Engineer: A glutamate sits among leucines on the helical face of our target, a flagellar protein from Bacillaceae. The binder is a nanobody, numbered sequentially rather than by an antibody scheme.

The target sequence is: MSEAQKLLTNLLLLTEEIIQQANAIHPSMKENAPKQLERVQSLLDQRECVIKELDALLKLRRNEDGGQQALRWNEDEQQQIKRLQTLERTLQVKMGSLHQSFSKQMHRIHETKSMSKKYIAAYQTIATDGSFIDKRK

The starting nanobody is: QVQLQESGGGLVQPGGSLRLSCAASGTSFSDFPMGWYRQAPGKERELVASIFPNGFKNYAESVEGRFTISRDNVKNTLYLQMNSLKPEDTAMYYCRDYYRDSWGQGTQVTVSS

This is the structural model for those sequences.
């Protein structure tokens, strides 16, 4: 198991858990305990930490290989990334819905959602610019 | 190959407690996140609790404060302590290894008066 596979596994689980927690949030602000939104934020913070660790890992791999073969994903890693892209689309829909429902509390959640989307896109770009691009044409 | 075996389910009255165990055989247990899921009749499996290598734990809102996930890395065993059980906790409970996307066969928990 590569270090990248370990981090991707953590990201997949965290993303699945955020989606489940977001699904449990009632659209009426008064029907939710503040603890529910705090839990979603805690999961988003953990996810951000894992994304930063993965980014650091991929940066080190690029430097070691001269930037051309550092990001050759194995088949398991490619499957994990594909699944993560699907979960990210679902997450963006859920966070958007929450934003519309809770103007004050959603400010905090919206900021974290935007950062998460940016980080996922950056990892996709790094993968396509490294060894993964060699297979894309 | 990792095999997962759940145990500790049973019939219990509302307000009661159960402790589920999931024994894993195979490689290192502590390097990967593990979780408990449940599936009630006619419903999809849902996450109940998860535990990460760094010790971070997460719980479904419906069980937070009542359930505690833990693991023993020496025995390669995952636990779910379930307190203050309610009829809506009735389900088949599954242990999941996220590294191999492996599931146990499940243990039934039934909460009824």
């Amino acid at each position: 198991m590569s270090e990248a596979q370990k981090l991707l596994t953590n990201l997949l689980l965290l993303t699945e858990e955020i989606i489940q927690q977001a699904n449990a949030i009632h659209p009426s602000m008064k029907e939710n305990a503040p603890k529910q939104l705090e839990r979603v934020q805690s999961l988003l913070d953990q996810r951000e930490c894992v994304i930063k660790e993965l980014d650091a890992l991929l940066k080190l791999r690029r430097n070691e290989d001269g930037g051309q073969q550092a990001l050759r994903w194995n088949e398991d890693e490619q499957q994990q990334i594909k699944r993560l892209q699907t979960l990210e689309r679902t997450l963006q829909v859920k966070m958007g819905s929450l934003h519309q429902s809770f103007s004050k509390q959603m400010h905090r959640i919206h900021e974290t959602k935007s950062m998460s989307k940016k980080y996922i896109a950056a990892y996709q770009t790094i993968a396509t610019d490294g060894s993964f691009i060699d297979k894309r044409k | 190959q990792v095999q997962l075996q759940e145990s500790g389910g049973g019939l219990v009255q509302p307000g009661g407690s159960l402790r589920l165990s999931c024994a894993a055989s195979g490689t290192s247990f502590s390097d990967f996140p593990m979780g408990w899921y449940r599936q009630a009749p006619g419903k999809e499996r849902e996450l109940v609790a998860s535990i990460f290598p760094n010790g971070f734990k997460n719980y479904a809102e419906s069980v937070e404060g009542r359930f505690t996930i833990s693991r023993d890395n020496v025995k390669n065993t995952l636990y779910l302590q379930m307190n203050s059980l309610k009829p809506e906790d009735t389900a088949m409970y599954y242990c999941r290894d996220y590294y191999r996307d492996s599931w146990g066969q499940g243990t039934q928990v039934t909460v009824s008066s």

Analyst: That glutamate is target E17, near L13, L14 and L43. All structures and outcomes here are computed predictions, not measurements. Each candidate is compared with the parent sequence, the best design so far.

Engineer: What does Y59Q+Y99E do? Binder Y59 in CDR2 hydrogen-bonds through its backbone to target Q21, and Y99 in CDR3 rests against target M1.

Analyst: The modelled interface deteriorates sharply, leaving no reliable pose. Losing aromatic packing may matter, but either mutation could be responsible.

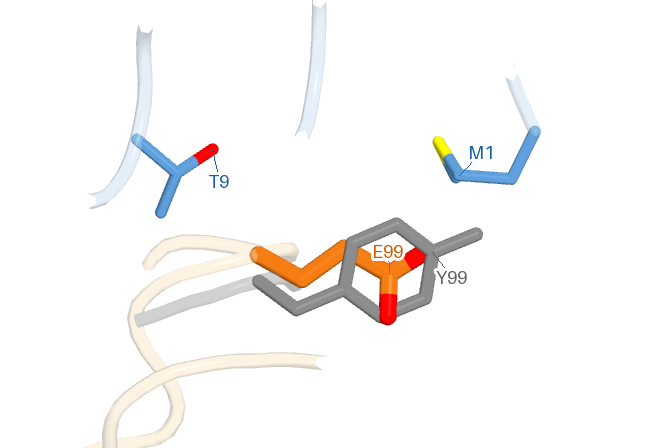
Y99E near target M1 and T9, with the old side chain gray, the new one orange and target residues blue. Each close-up shows one of several predicted models, with close polar atoms joined by dashes; the text counts only contacts that most of the models share.

Engineer: And D31Y+Y98Q? Binder D31 in CDR1 grazes target K6, while Y98 in CDR3 lies against target L13.

Analyst: This brings a large deterioration, and the nanobody's placement becomes uncertain. Polar glutamine plausibly covers a leucine less well than a ring does, though the pair hides each mutation's share.

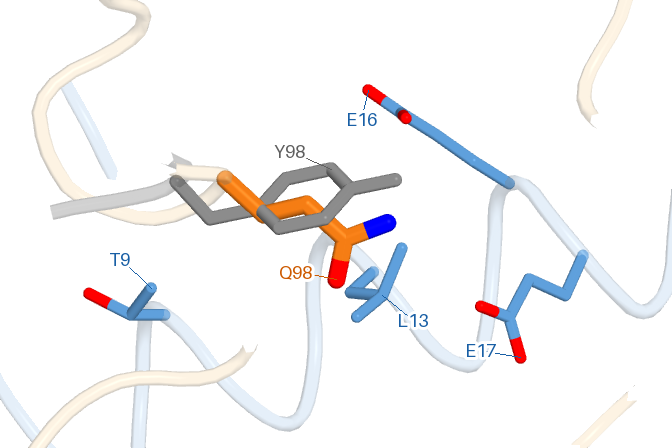
Y98Q overlaid on the parent's pose, with target T9, L13, E16 and E17.

Engineer: How about P33V+S50D? Binder P33 in CDR1 touches target T9 and L13, and S50 in CDR2 hydrogen-bonds to E17.

Analyst: Again the modelled interface deteriorates severely, without a dependable pose. Aspartate beside target E17 would bring negative charges together, and replacing proline might also alter the loop.

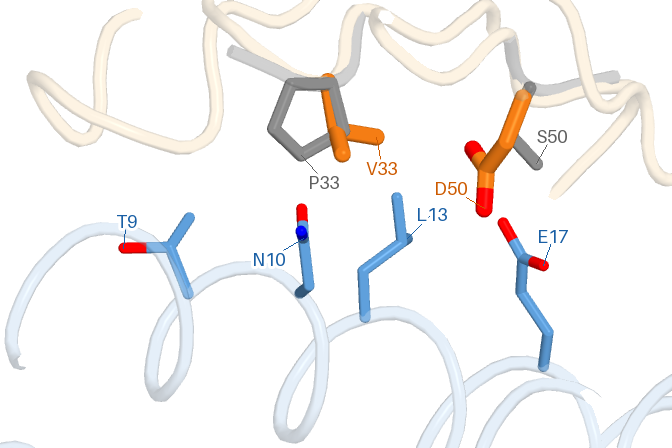
P33V+S50D overlaid on the parent's pose, with target T9, N10, L13 and E17.

Engineer: What about N58S? This CDR2 asparagine hydrogen-bonds to target E17 and packs against it and L43.

Analyst: The modelled interface improves, so N58S enters the parent sequence. Serine keeps the hydrogen bond without the packing, and binder F52 also eases off E17. A smaller polar residue may relieve crowding there.

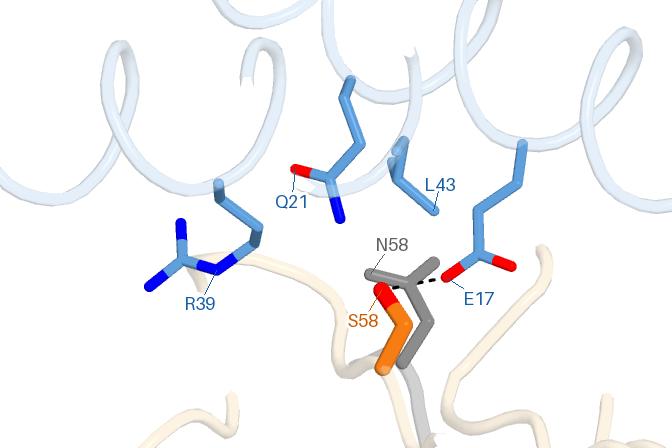
N58S beside target E17, Q21, R39 and L43.

Engineer: Consider P33K+Y99G, replacing the proline against target T9 and L13 and the tyrosine against M1.

Analyst: This candidate improves the modelled interface, and both mutations carry forward. K33 forms a salt bridge with target E17, while G99 only brushes M1, T9 and L13. The pose shifts: binder D31 gains a backbone hydrogen bond to target N10, and binder F32 reaches T9 and N10. Binder L47 and S50 release E17, and L47 loses its bond to Q20. Pairing the glutamate's charge probably helps, but glycine may also allow the shift.

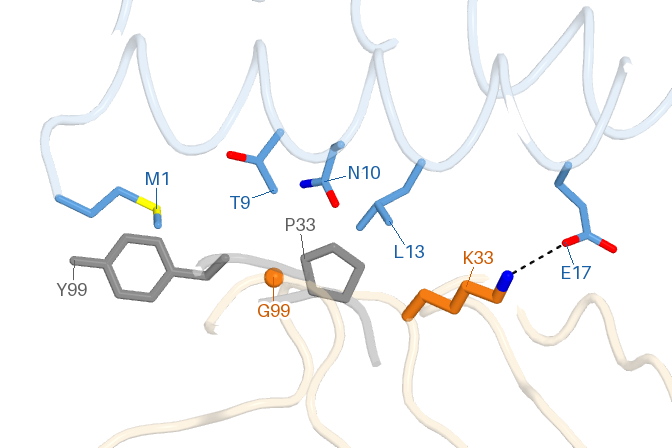
P33K+Y99G with target M1, T9, N10, L13 and E17.

Engineer: Binder F52 in CDR2 now sits against target L13, L14 and E17. What happens with F52W?

Analyst: The modelled interface deteriorates. Tryptophan keeps those partners and adds L43, but binder F56 leaves target E17, Q21 and L43 and meets S42. The larger ring seems to displace its neighbour.

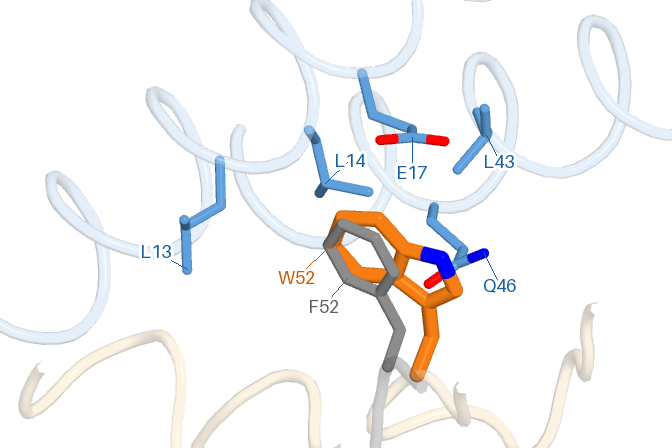
F52W among target L13, L14, E17, L43 and Q46.

Engineer: And F52Y+F56L? That changes the same ring along with CDR2's F56, which covers target E17, Q21, R39 and L43.

Analyst: Here the deterioration is large. Y52 touches target L14 and hydrogen-bonds to E17 but leaves L13, while L56 lies against S42, L43 and Q46. Binder S58 loses its bonds to E17 and Q21, and binder F32 comes off N10. Disrupted aromatic packing is a likely cause, though neither mutation is isolated.

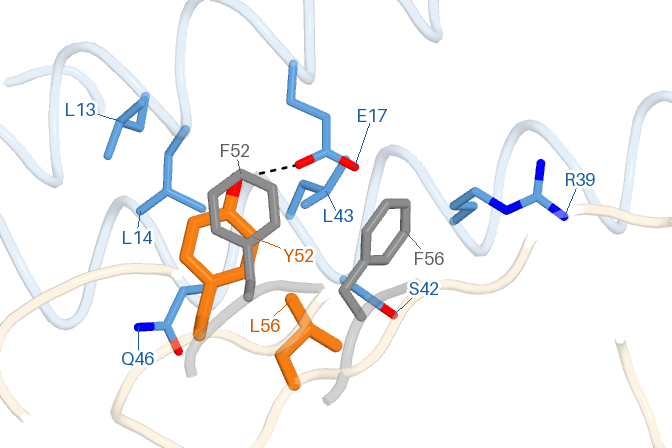
F52Y+F56L with target L13, L14, E17, R39, S42, L43 and Q46.

Engineer: How does N54G fare? This CDR2 asparagine leans on target Q46 and hydrogen-bonds to it.

Analyst: The modelled interface is essentially unchanged, and the parent sequence stays. Glycine scarcely reaches Q46, and binder S58 loses its hydrogen bonds, suggesting these polar contacts contribute little.

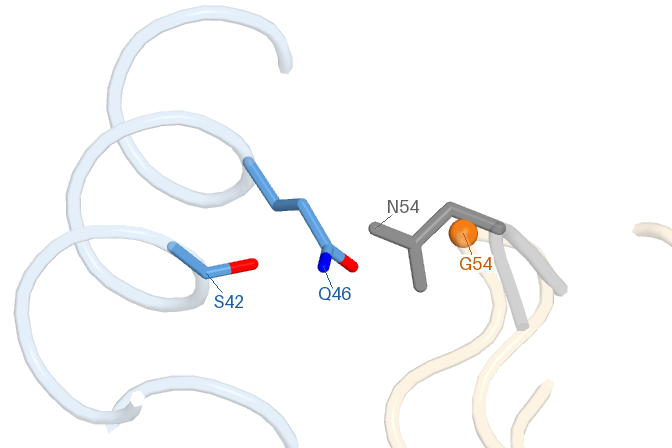
N54G near target S42 and Q46.

Engineer: What about D31E+F56G? Binder D31 bonds through its backbone to target N10, and F56 spans target E17, Q21, R39 and L43.

Analyst: The modelled interface deteriorates heavily. E31 keeps the backbone bond and adds packing and a salt bridge with target K6, though it approaches negatively charged E3. G56 merely skims target Q46, to which binder N54 no longer hydrogen-bonds. Removing the ring probably costs more than the new charge pair returns.

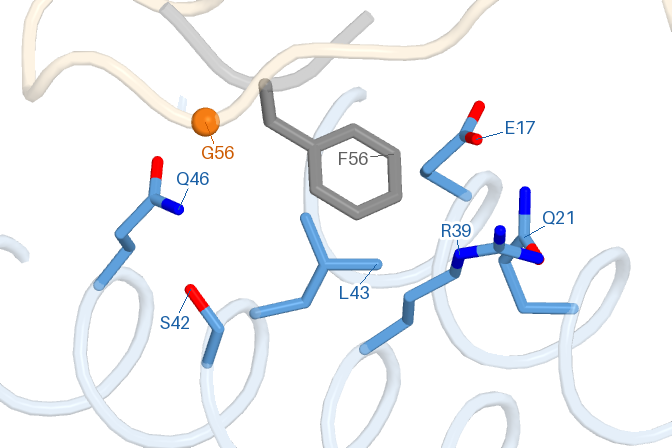
F56G facing target E17, Q21, R39, S42, L43 and Q46.

Engineer: And F29V+D31E? Binder F29 in CDR1 has no consistent target contact, and D31 has that backbone bond to N10.

Analyst: With this pair the modelled interface improves, and both join the parent sequence. E31 keeps the bond, lies along target K6 and forms a salt bridge with it. Binder R100 gains packing against target M1, while S58's hydrogen bonds disappear. Glutamate's extra reach may explain the gain, although V29, still without steady contact, could reshape the loop. This also points toward F56G as the previous candidate's problem.

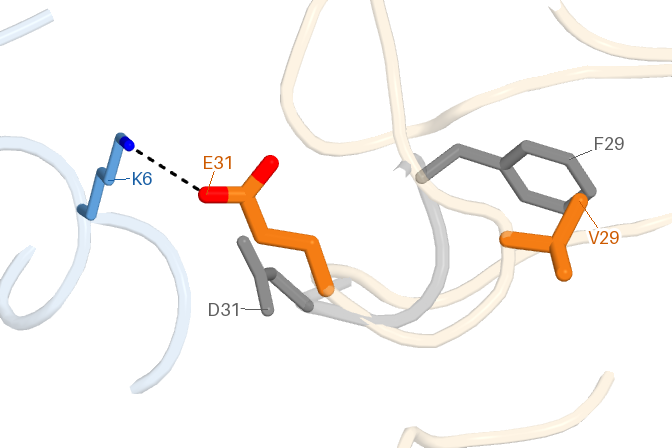
F29V+D31E with target K6.

Engineer: What does K33M do to a position that forms a salt bridge with target E17?

Analyst: The modelled interface deteriorates drastically, and no trustworthy pose emerges. Methionine is similarly long but uncharged, so the positive charge appears to be what matters.

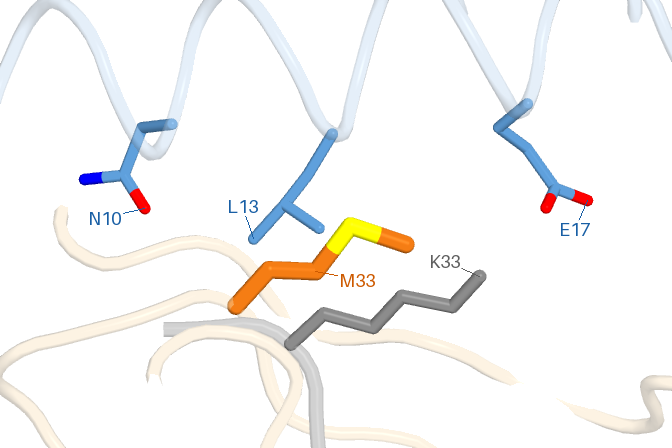
K33M near target N10, L13 and E17.

Engineer: Consider E31Y+S58R. Binder E31 engages target K6 and N10, while S58 now only grazes target E17, Q21 and R39.

Analyst: Together they make the modelled interface deteriorate. Y31 retains just the backbone bond to N10, and binder R100 leaves M1. R58 forms a salt bridge with target E17 and a hydrogen bond to Q20. With binder K33 already serving that glutamate, another positive charge may not repay the loss at K6.

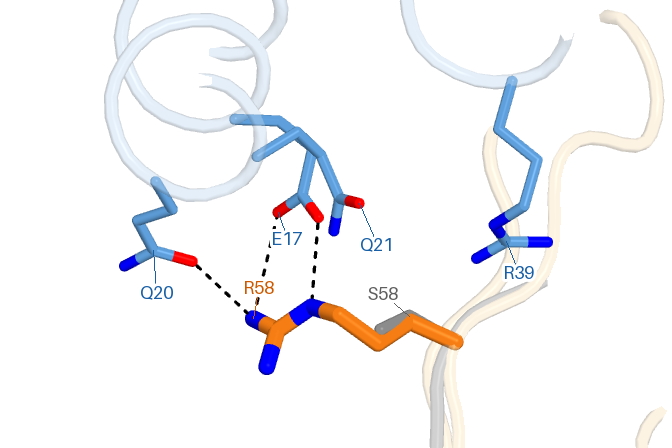
S58R beside target E17, Q20, Q21 and R39.

Engineer: And E31R alone, replacing the binder glutamate paired with target K6?

Analyst: A steep deterioration follows. Arginine puts positive charge beside K6, and both the salt bridge and the backbone bond to N10 vanish. Repulsion likely compounds those losses, even though binder R100 is no longer close to K6.

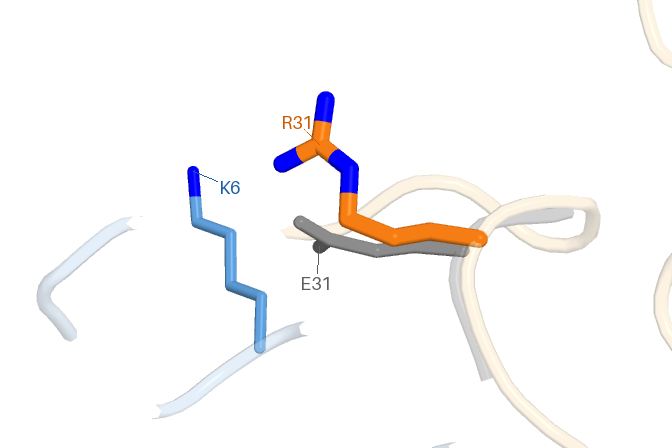
E31R next to target K6.

Engineer: How about F52Y+S58H? Binder F52 covers target L13, L14 and E17, and S58 makes only glancing contacts.

Analyst: The modelled interface deteriorates greatly. Y52 trades target L13 for L43, and H58 hydrogen-bonds to Q21. Binder F56 loses E17 and Q21, and binder K57 loses its backbone bond to R39. Both candidates containing F52Y give up its L13 contact, hinting that the hydroxyl suits this greasy patch poorly, but neither tests it alone.

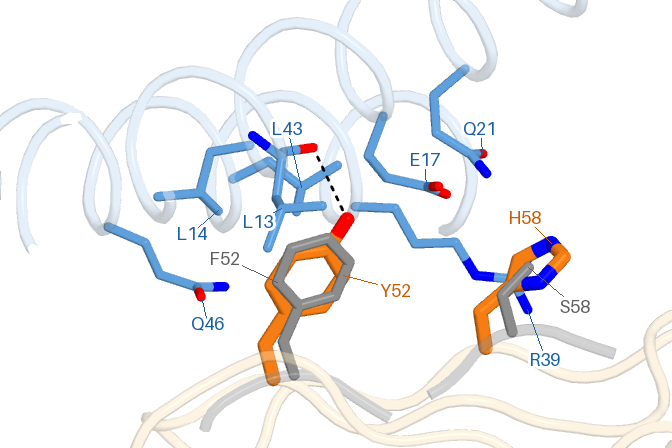
F52Y+S58H with target L13, L14, E17, Q21, R39, L43 and Q46.

Engineer: What about F32W? This CDR1 phenylalanine nestles against target M1, K6, T9 and N10.

Analyst: It makes the modelled interface deteriorate sharply. Tryptophan keeps the same partners and binder K33 gains L13, but binder E31 and R100 lose their packing against K6 and M1, respectively. Extra bulk may disturb them, though the contacts hardly explain so large a drop.

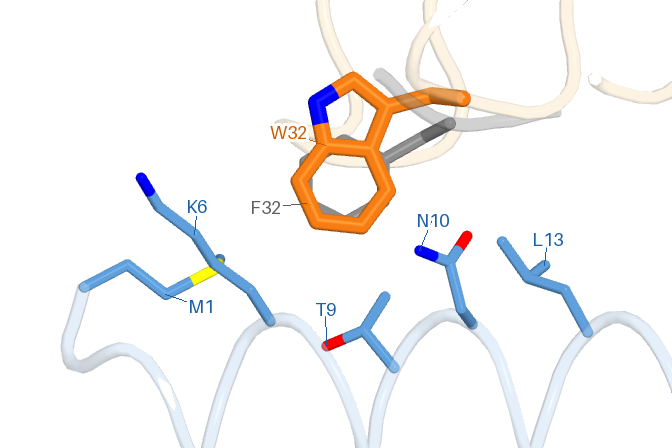
F32W among target M1, K6, T9, N10 and L13.

Engineer: Which design is best overall?

Analyst: The one carrying F29V+D31E+P33K+N58S+Y99G. Its interface is confidently predicted and greatly improved over the start.

Its sequence is: QVQLQESGGGLVQPGGSLRLSCAASGTSVSEFKMGWYRQAPGKERELVASIFPNGFKSYAESVEGRFTISRDNVKNTLYLQMNSLKPEDTAMYYCRDYGRDSWGQGTQVTVSS

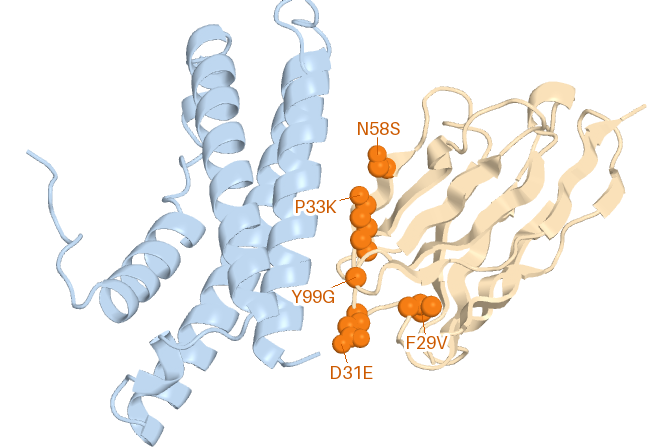
The final complex, with the target pale blue, the binder pale orange and side chains that differ from the start as orange spheres.

Engineer: So what does this target want from a binder?

Analyst: The predictions favor complementary charges around snug aromatic packing. In CDR1, that means lysine at 33 for target E17, glutamate at 31 for target K6, and phenylalanine at 32 against M1, K6, T9 and N10. In CDR2, they favor phenylalanine at 52 over target L13 and L14, and at 56 across E17, Q21, R39 and L43. Binder Y98 also covers L13 and K57's backbone bonds to R39, while N54 seems dispensable and a small serine suits 58.

They disfavor tryptophan at binder 32 or 52, an uncharged methionine at 33 and positive charge at 31. On the weaker evidence of paired mutations, they also argue against tyrosine at 52 and against removing the rings at 56 or 98.